The starting design is a 125-residue nanobody that sits against a largely helical face of a thioredoxin-like fold domain-containing protein from the DPANN group. All structures and binding effects described here are predicted by computation, and none has been measured.

The target sequence is: MKVKIFTKDECPNCPQAKDIGEKLETEGHNIEYYNISTIDGLTESSFYRIMSTPSILITEDDNKERNAWRSTLPSITEIRKVLAK

The starting nanobody is: QVQLQESGGGLVQAGGSLRLSCAASGRTSSIYAMGWFRQAPGKEREFVAAIRWSGGTTKYVDSVKGRFTISRDNSKNTVYLEMNSLKPEDTAVYYCGATVRIITSSGRPVFEGYWGQGTQVTVSS

Residues are numbered sequentially along each chain, without an antibody numbering scheme. The binder's Ala33, Ala50, Arg52 and Lys59 gather around target Phe47, and Arg52 also forms a salt bridge with target Glu44. From CDR3, Thr99 meets target Asp40, Arg108 meets Tyr33, and Phe111 lies across Glu32, Tyr34 and Asp40. The framework takes part too: Phe37, Trp115 and the binder's own Phe47 cover target Ile39, Leu42, Thr43 and Ser46, while binder Asp62 pairs with target Arg49. Each mutant is made from, and compared with, the best design so far, called the parent.

The first mutant, A33S, adds a hydroxyl to a CDR1 alanine resting on target Phe47. The prediction classes it as affinity-enhancing, and it becomes the parent. Serine keeps the same contact, while binder Arg52 loses touch with target Asn63; neither observation explains the gain.

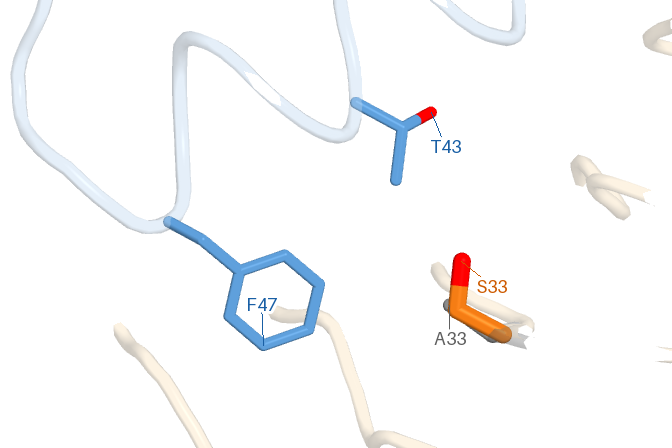
A33S beside target Thr43 and Phe47, with the old side chain gray, the new one orange and the target's residues blue. In every panel, a dashed line is a polar contact in that particular model; a bond that most other predictions lack is treated as absent in the text.

T99S removes a methyl group from the CDR3 threonine that lies against target Asp40. The sequence containing it is predicted to bind more loosely, so the parent stays. Serine still meets Asp40, and the methyl may have supplied some packing or steadied the loop.

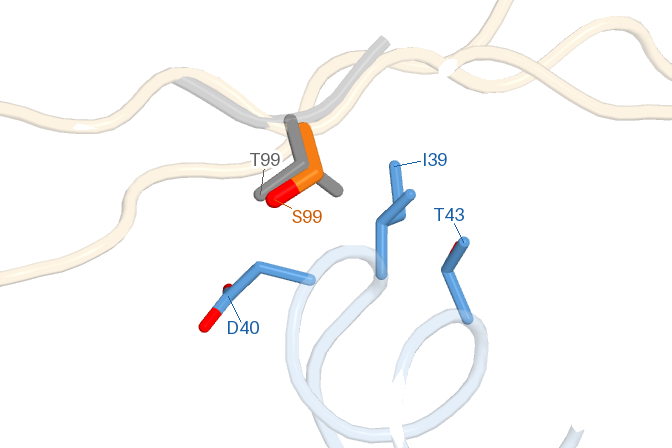
T99S with target Ile39, Asp40 and Thr43.

K59L replaces a CDR2 lysine that touches target Phe47 and Arg49, despite sharing the arginine's positive charge. Set against the parent, its predicted binding is far inferior, and it cannot be placed reliably on the target. Any relief of repulsion is apparently outweighed, perhaps because branched leucine cannot lie where the long, flexible lysine does.

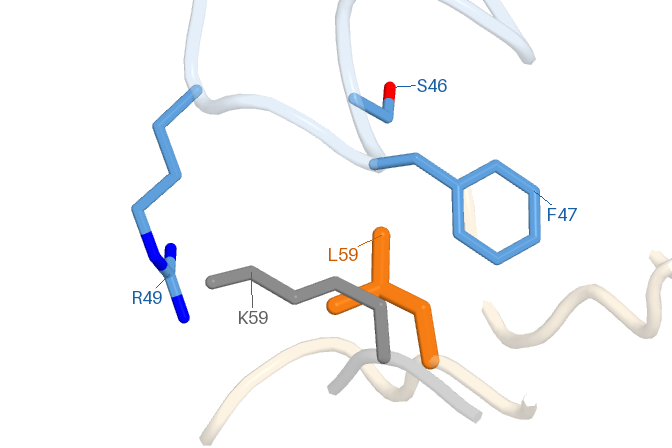
K59L with target Ser46, Phe47 and Arg49.

The next mutant combines A98I and T99S in CDR3, where Ala98 grazes target Ile39 and Thr99 meets Asp40. Its computed binding is on par with that of the parent, which is retained. The contacts at both positions are unchanged. Since T99S alone is unfavorable, isoleucine seems to compensate, possibly by supporting the base of the loop.

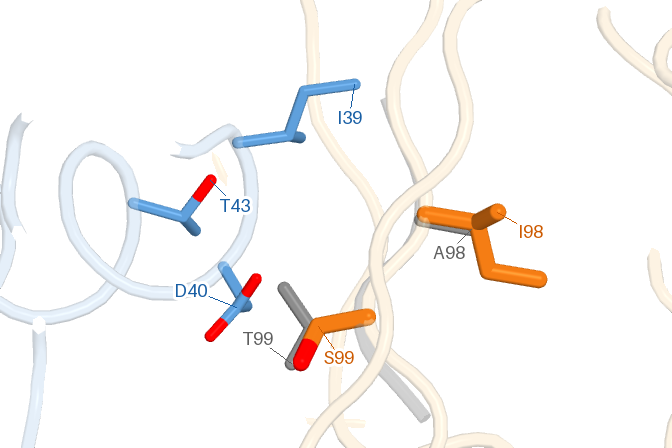
A98I and T99S with target Ile39, Asp40 and Thr43.

T99S, at the Asp40 contact, is then paired with Y114N, which replaces a CDR3 tyrosine at the fringe of target Ile39. The pair is expected to strengthen the complex, and both changes are carried forward. Each position keeps its contact, and binder Phe37 now reaches Ile39. Comparison with T99S alone points to Y114N as the helpful change, perhaps because a smaller residue lets the framework settle closer.

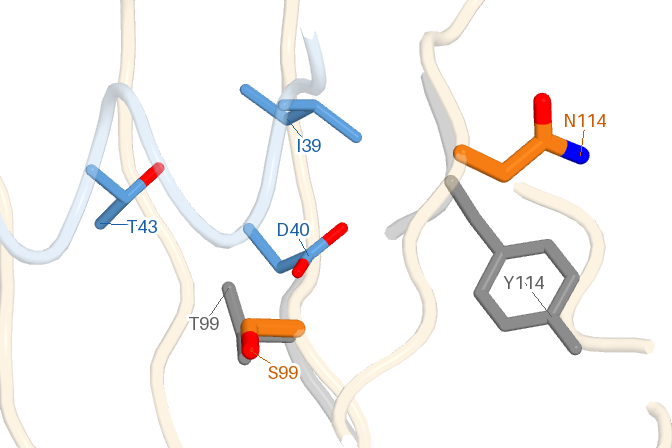
T99S and Y114N with target Ile39, Asp40 and Thr43.

R52N and F111Y alter two sites together. Binder Arg52 pairs with target Glu44, hydrogen-bonds to Tyr48 and lies on Phe47 near Lys4, while binder Phe111 spans target Glu32, Tyr34 and Asp40. Predicted affinity falls sharply relative to the parent, and no dependable pose emerges. Asparagine lacks arginine's reach and charge, but this mutant cannot separate the two changes.

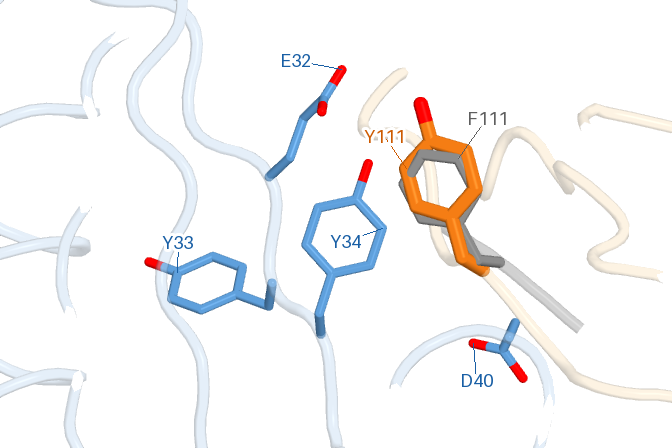
F111Y laid onto the parent's pose, with target Glu32, Tyr33, Tyr34 and Asp40.

P109M exchanges a CDR3 proline that rests against target Glu32. The mutant is classed as strongly affinity-reducing in the prediction. Methionine still touches Glu32, so the cause may lie in the backbone, which proline's ring restrains and methionine leaves freer.

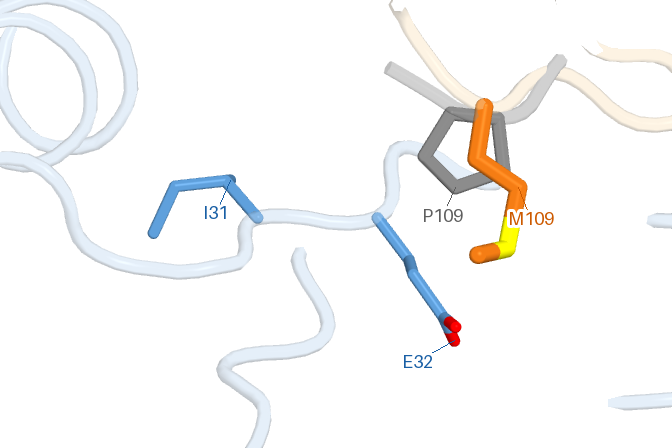
P109M with target Ile31 and Glu32.

F111Y by itself adds a hydroxyl to the ring lying over target Glu32, Tyr34 and Asp40. This sequence is predicted to bind much more loosely. Tyrosine keeps those contacts and gains a hydrogen bond to Glu32, but binder Pro109 loses its contact with that glutamate. The new bond probably does not repay the cost of taking a hydroxyl out of water and disturbing the local fit.

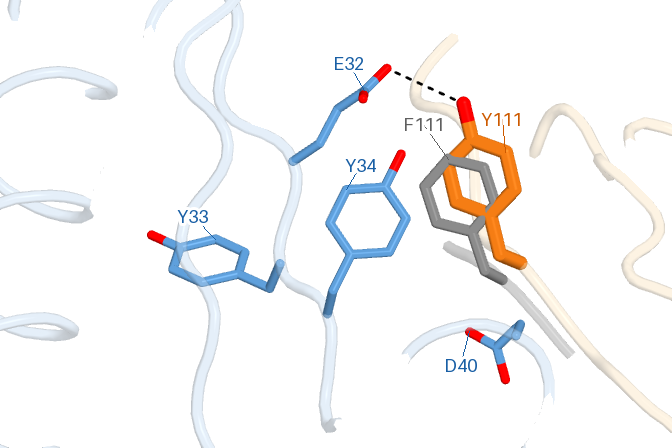
F111Y with target Glu32, Tyr33, Tyr34 and Asp40.

Y32N and T57I change a CDR1 tyrosine that hydrogen-bonds to target Asn63 and a CDR2 threonine that skims target Phe47. Beside the parent, the mutant's modelled binding is greatly inferior. Asn32 loses the bond and only brushes target Glu44, and Ile57 gains no packing. Binder Arg52 regains target Asn63, but Arg108 and Pro109 lose their packing against target Tyr33 and Glu32. This suggests a wider shift that cannot be assigned to either change.

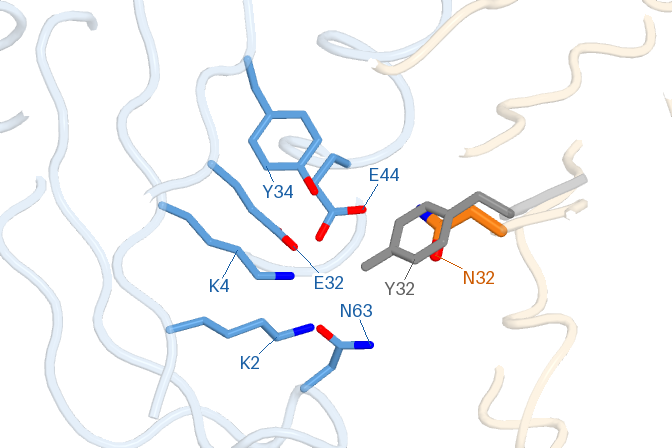
Y32N with target Lys2, Lys4, Glu32, Tyr34, Glu44 and Asn63.

A50G and A98S replace two binder alanines, the first set against target Phe47 and the second just reaching Ile39. Computed binding is much weaker than the parent's. Gly50 scarcely meets Phe47, and Ser98 remains peripheral. Binder Lys59 and Trp115 lose their packing with target Arg49 and Leu42, and the backbone hydrogen bond from binder Gly113 to target Asp40 disappears. A gap beside Phe47, a polar group at the base of CDR3, or both could be responsible.

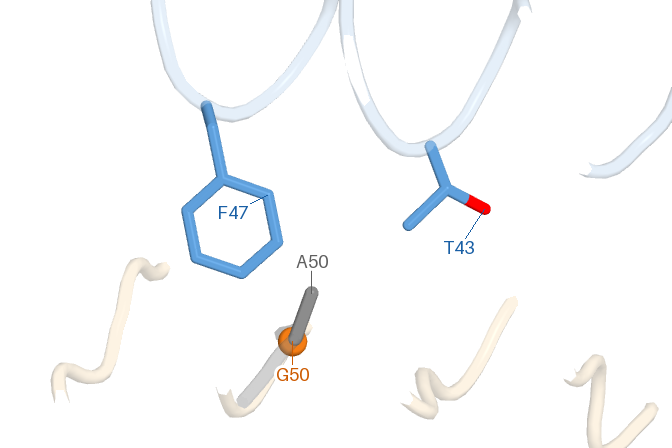
A50G with target Thr43 and Phe47.

R108M removes the charge from a CDR3 arginine that, in the current parent, forms a salt bridge with target Glu25 and leans on Tyr33. The change is expected to weaken the complex. Methionine makes only a glancing contact with Glu25 and leaves Tyr33, suggesting that a long side chain needs the positive tip to be held here.

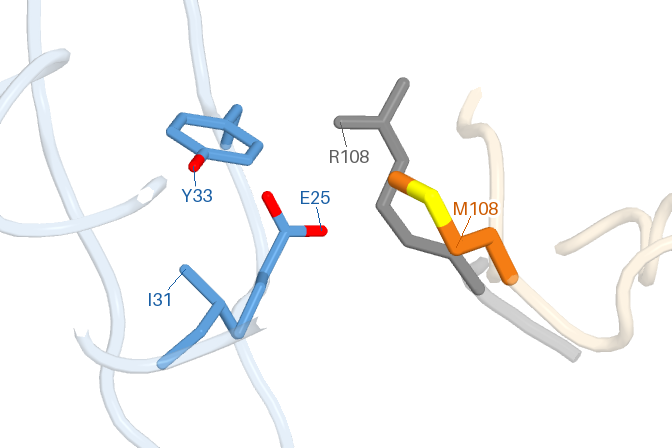
R108M with target Glu25, Ile31 and Tyr33.

R108S shortens that same arginine, while G97S adds a side chain to a binder glycine at the edge of target Ile39. Predicted affinity drops far below the parent's. Ser108 offers Glu25 a hydrogen bond in place of the salt bridge, and Ser97 lightly touches target Ile39 and Thr43. Binder Phe37 parts from Ile39, and Trp115 from Leu42. The lost charge and crowding near the framework may both contribute.

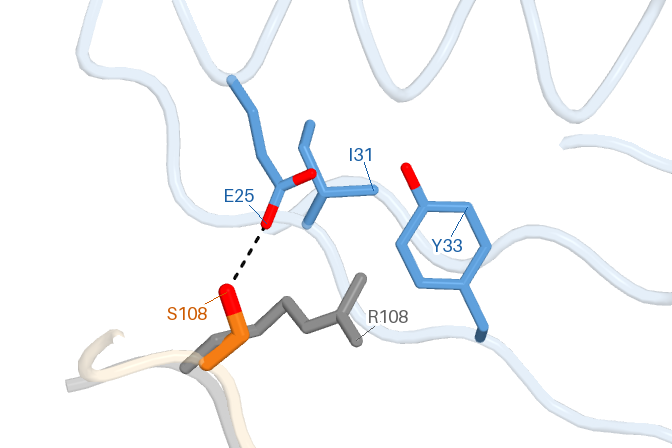
R108S with target Glu25, Ile31 and Tyr33.

G113L places a leucine where a CDR3 glycine hydrogen-bonds through its backbone to target Asp40. The prediction classes this mutant as severely affinity-reducing and yields no trustworthy arrangement of the complex. Glycine probably permits a close approach, or a backbone conformation, that leucine cannot.

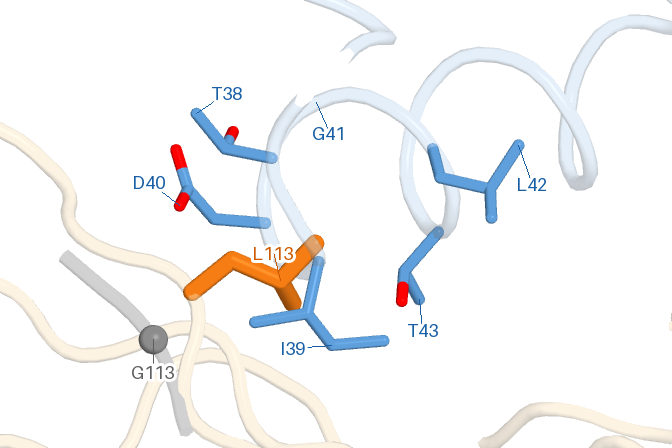
G113L laid onto the parent's pose, with target Thr38, Ile39, Asp40, Gly41, Leu42 and Thr43.

R52N and F111L replace the binder arginine paired with target Glu44 and the aromatic ring covering target Glu32, Tyr34 and Asp40. The resulting sequence is predicted to bind far more loosely. Without a reliable pose, its contacts cannot be read. Losing the salt bridge and losing the flat ring are both plausible causes.

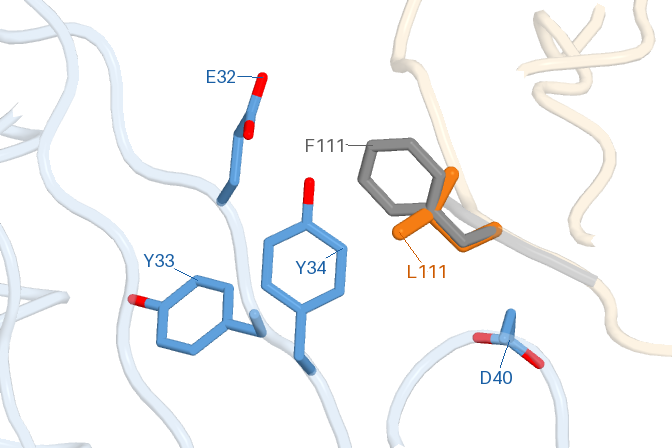
F111L laid onto the parent's pose, with target Glu32, Tyr33, Tyr34 and Asp40.

A98I and E112R change CDR3 residues that only brush target Ile39 and Asp40, respectively. Set against the parent, this mutant shows superior predicted binding, and both changes are kept. The new side chains remain marginal to the interface, while binder Arg52 regains contact with target Asn63. Turning a negative charge positive near Asp40 may improve the electrostatics, and isoleucine may brace the loop, but neither effect is isolated here.

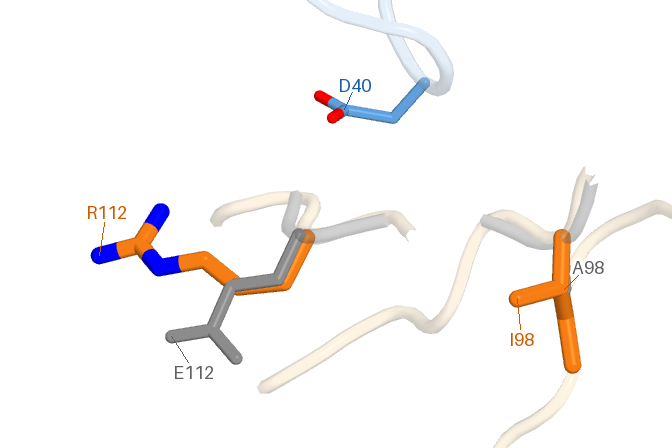
A98I and E112R with target Asp40.

S99V and F111Y alter two binder residues that share target Asp40, with Phe111 also covering Glu32 and Tyr34. Modelled binding is much weaker than that of the new parent. Val99 touches target Asp40 and Thr43, but Tyr111 retains only Tyr34. The Gly113 backbone bond to Asp40 is lost, as are the contacts of binder Phe37 with Ile39 and Arg52 with Asn63. Given its earlier effect alone, F111Y could account for the decline, leaving valine's part uncertain.

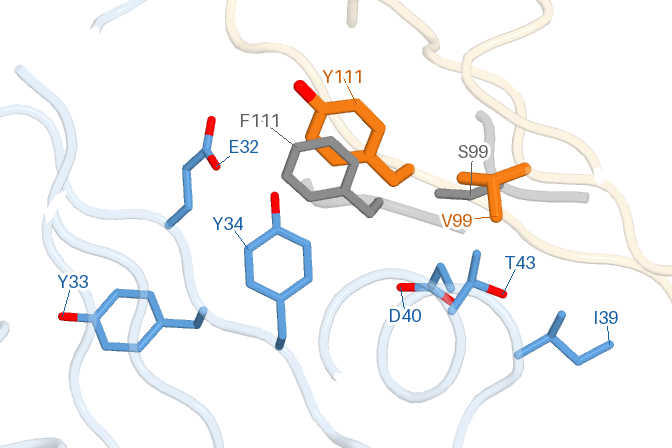
S99V and F111Y with target Glu32, Tyr33, Tyr34, Ile39, Asp40 and Thr43.

A50M and T57V make CDR2 more hydrophobic around target Phe47, which Ala50 contacts directly and Thr57 only faintly. The pair is expected to weaken the complex greatly. Both new residues lie against Phe47, Met50 also reaches target Thr43, and binder Tyr32 gains hydrogen bonds to target Lys4 and Glu44. However, binder Lys59 leaves Arg49 and Phe37 leaves Ile39. The added bulk may tilt the nanobody, trading established contacts for less useful ones.

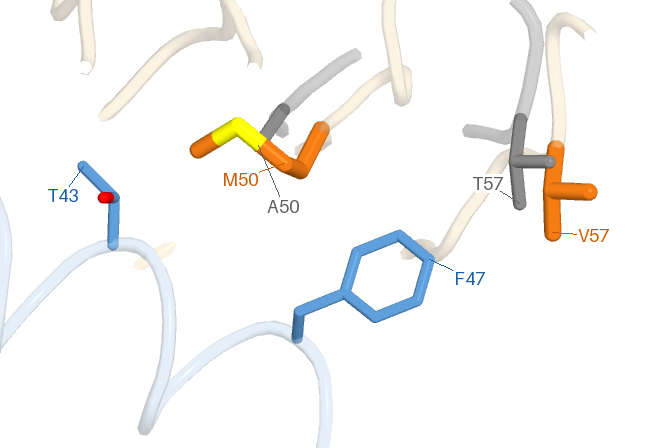
A50M and T57V with target Thr43 and Phe47.

Y32H and F111M replace the binder tyrosine bonded to target Asn63 and the phenylalanine over target Glu32, Tyr34 and Asp40. Computed affinity is greatly decreased, and the parent stands. His32 bonds to target Glu44 instead, Met111 keeps Tyr34 and Asp40 but misses Glu32, and binder Lys59 no longer rests on target Arg49. The result fits a preference for phenylalanine's shape at position 111, although the histidine may share responsibility.

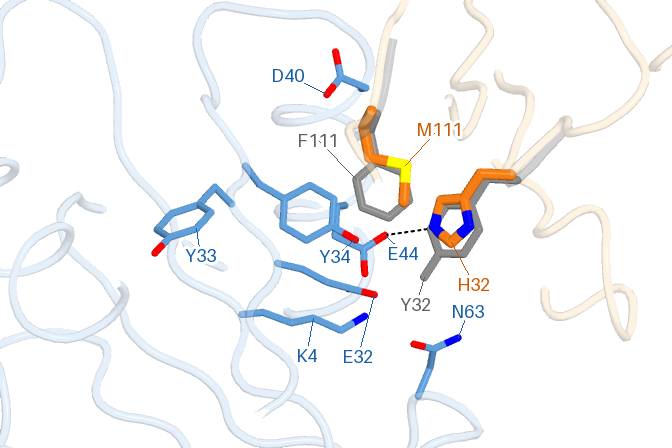
Y32H and F111M with target Lys4, Glu32, Tyr33, Tyr34, Asp40, Glu44 and Asn63.

The best design overall carries A33S, A98I, T99S, E112R and Y114N. It is predicted to bind far better than the starting nanobody, with an interface modelled at moderate confidence.

Its sequence is: QVQLQESGGGLVQAGGSLRLSCAASGRTSSIYSMGWFRQAPGKEREFVAAIRWSGGTTKYVDSVKGRFTISRDNSKNTVYLEMNSLKPEDTAVYYCGISVRIITSSGRPVFRGNWGQGTQVTVSS

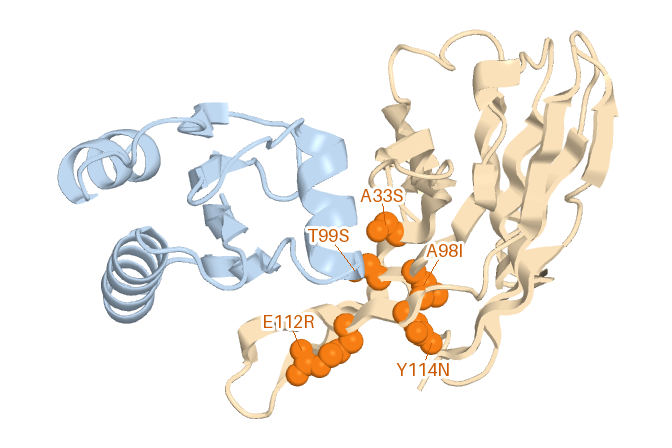
The whole final complex, with the target pale blue, the binder pale orange and the side chains that differ from the start shown as orange spheres.

Against this target, the predictions favor keeping the central contacts and adjusting their surroundings. Around target Phe47, they favor a small alanine at binder position 50 and long, positive side chains at 52 and 59, with Arg52 reaching target Glu44; the evidence for 50 and 52 comes only from paired changes. In CDR3, they favor phenylalanine at 111 over target Glu32, Tyr34 and Asp40, proline at 109, arginine at 108 facing target Glu25, and glycine at 113 for the backbone bond to Asp40. The aromatic framework residues Phe37 and Trp115, never themselves changed, cover target Ile39 and Leu42, and several poorer mutants loosen that cover.

The predicted gains come from serine at binder position 33, asparagine at 114 alongside serine at 99, and isoleucine at 98 together with arginine at 112, none of which makes a new contact of its own. The predictions disfavor adding a hydroxyl to Phe111, putting bulk at Gly113, and exchanging Lys59 or Arg108 for the hydrophobic residues tried. They also give little reason to pursue an extra hydrogen bond or more packing when it displaces contacts already in place.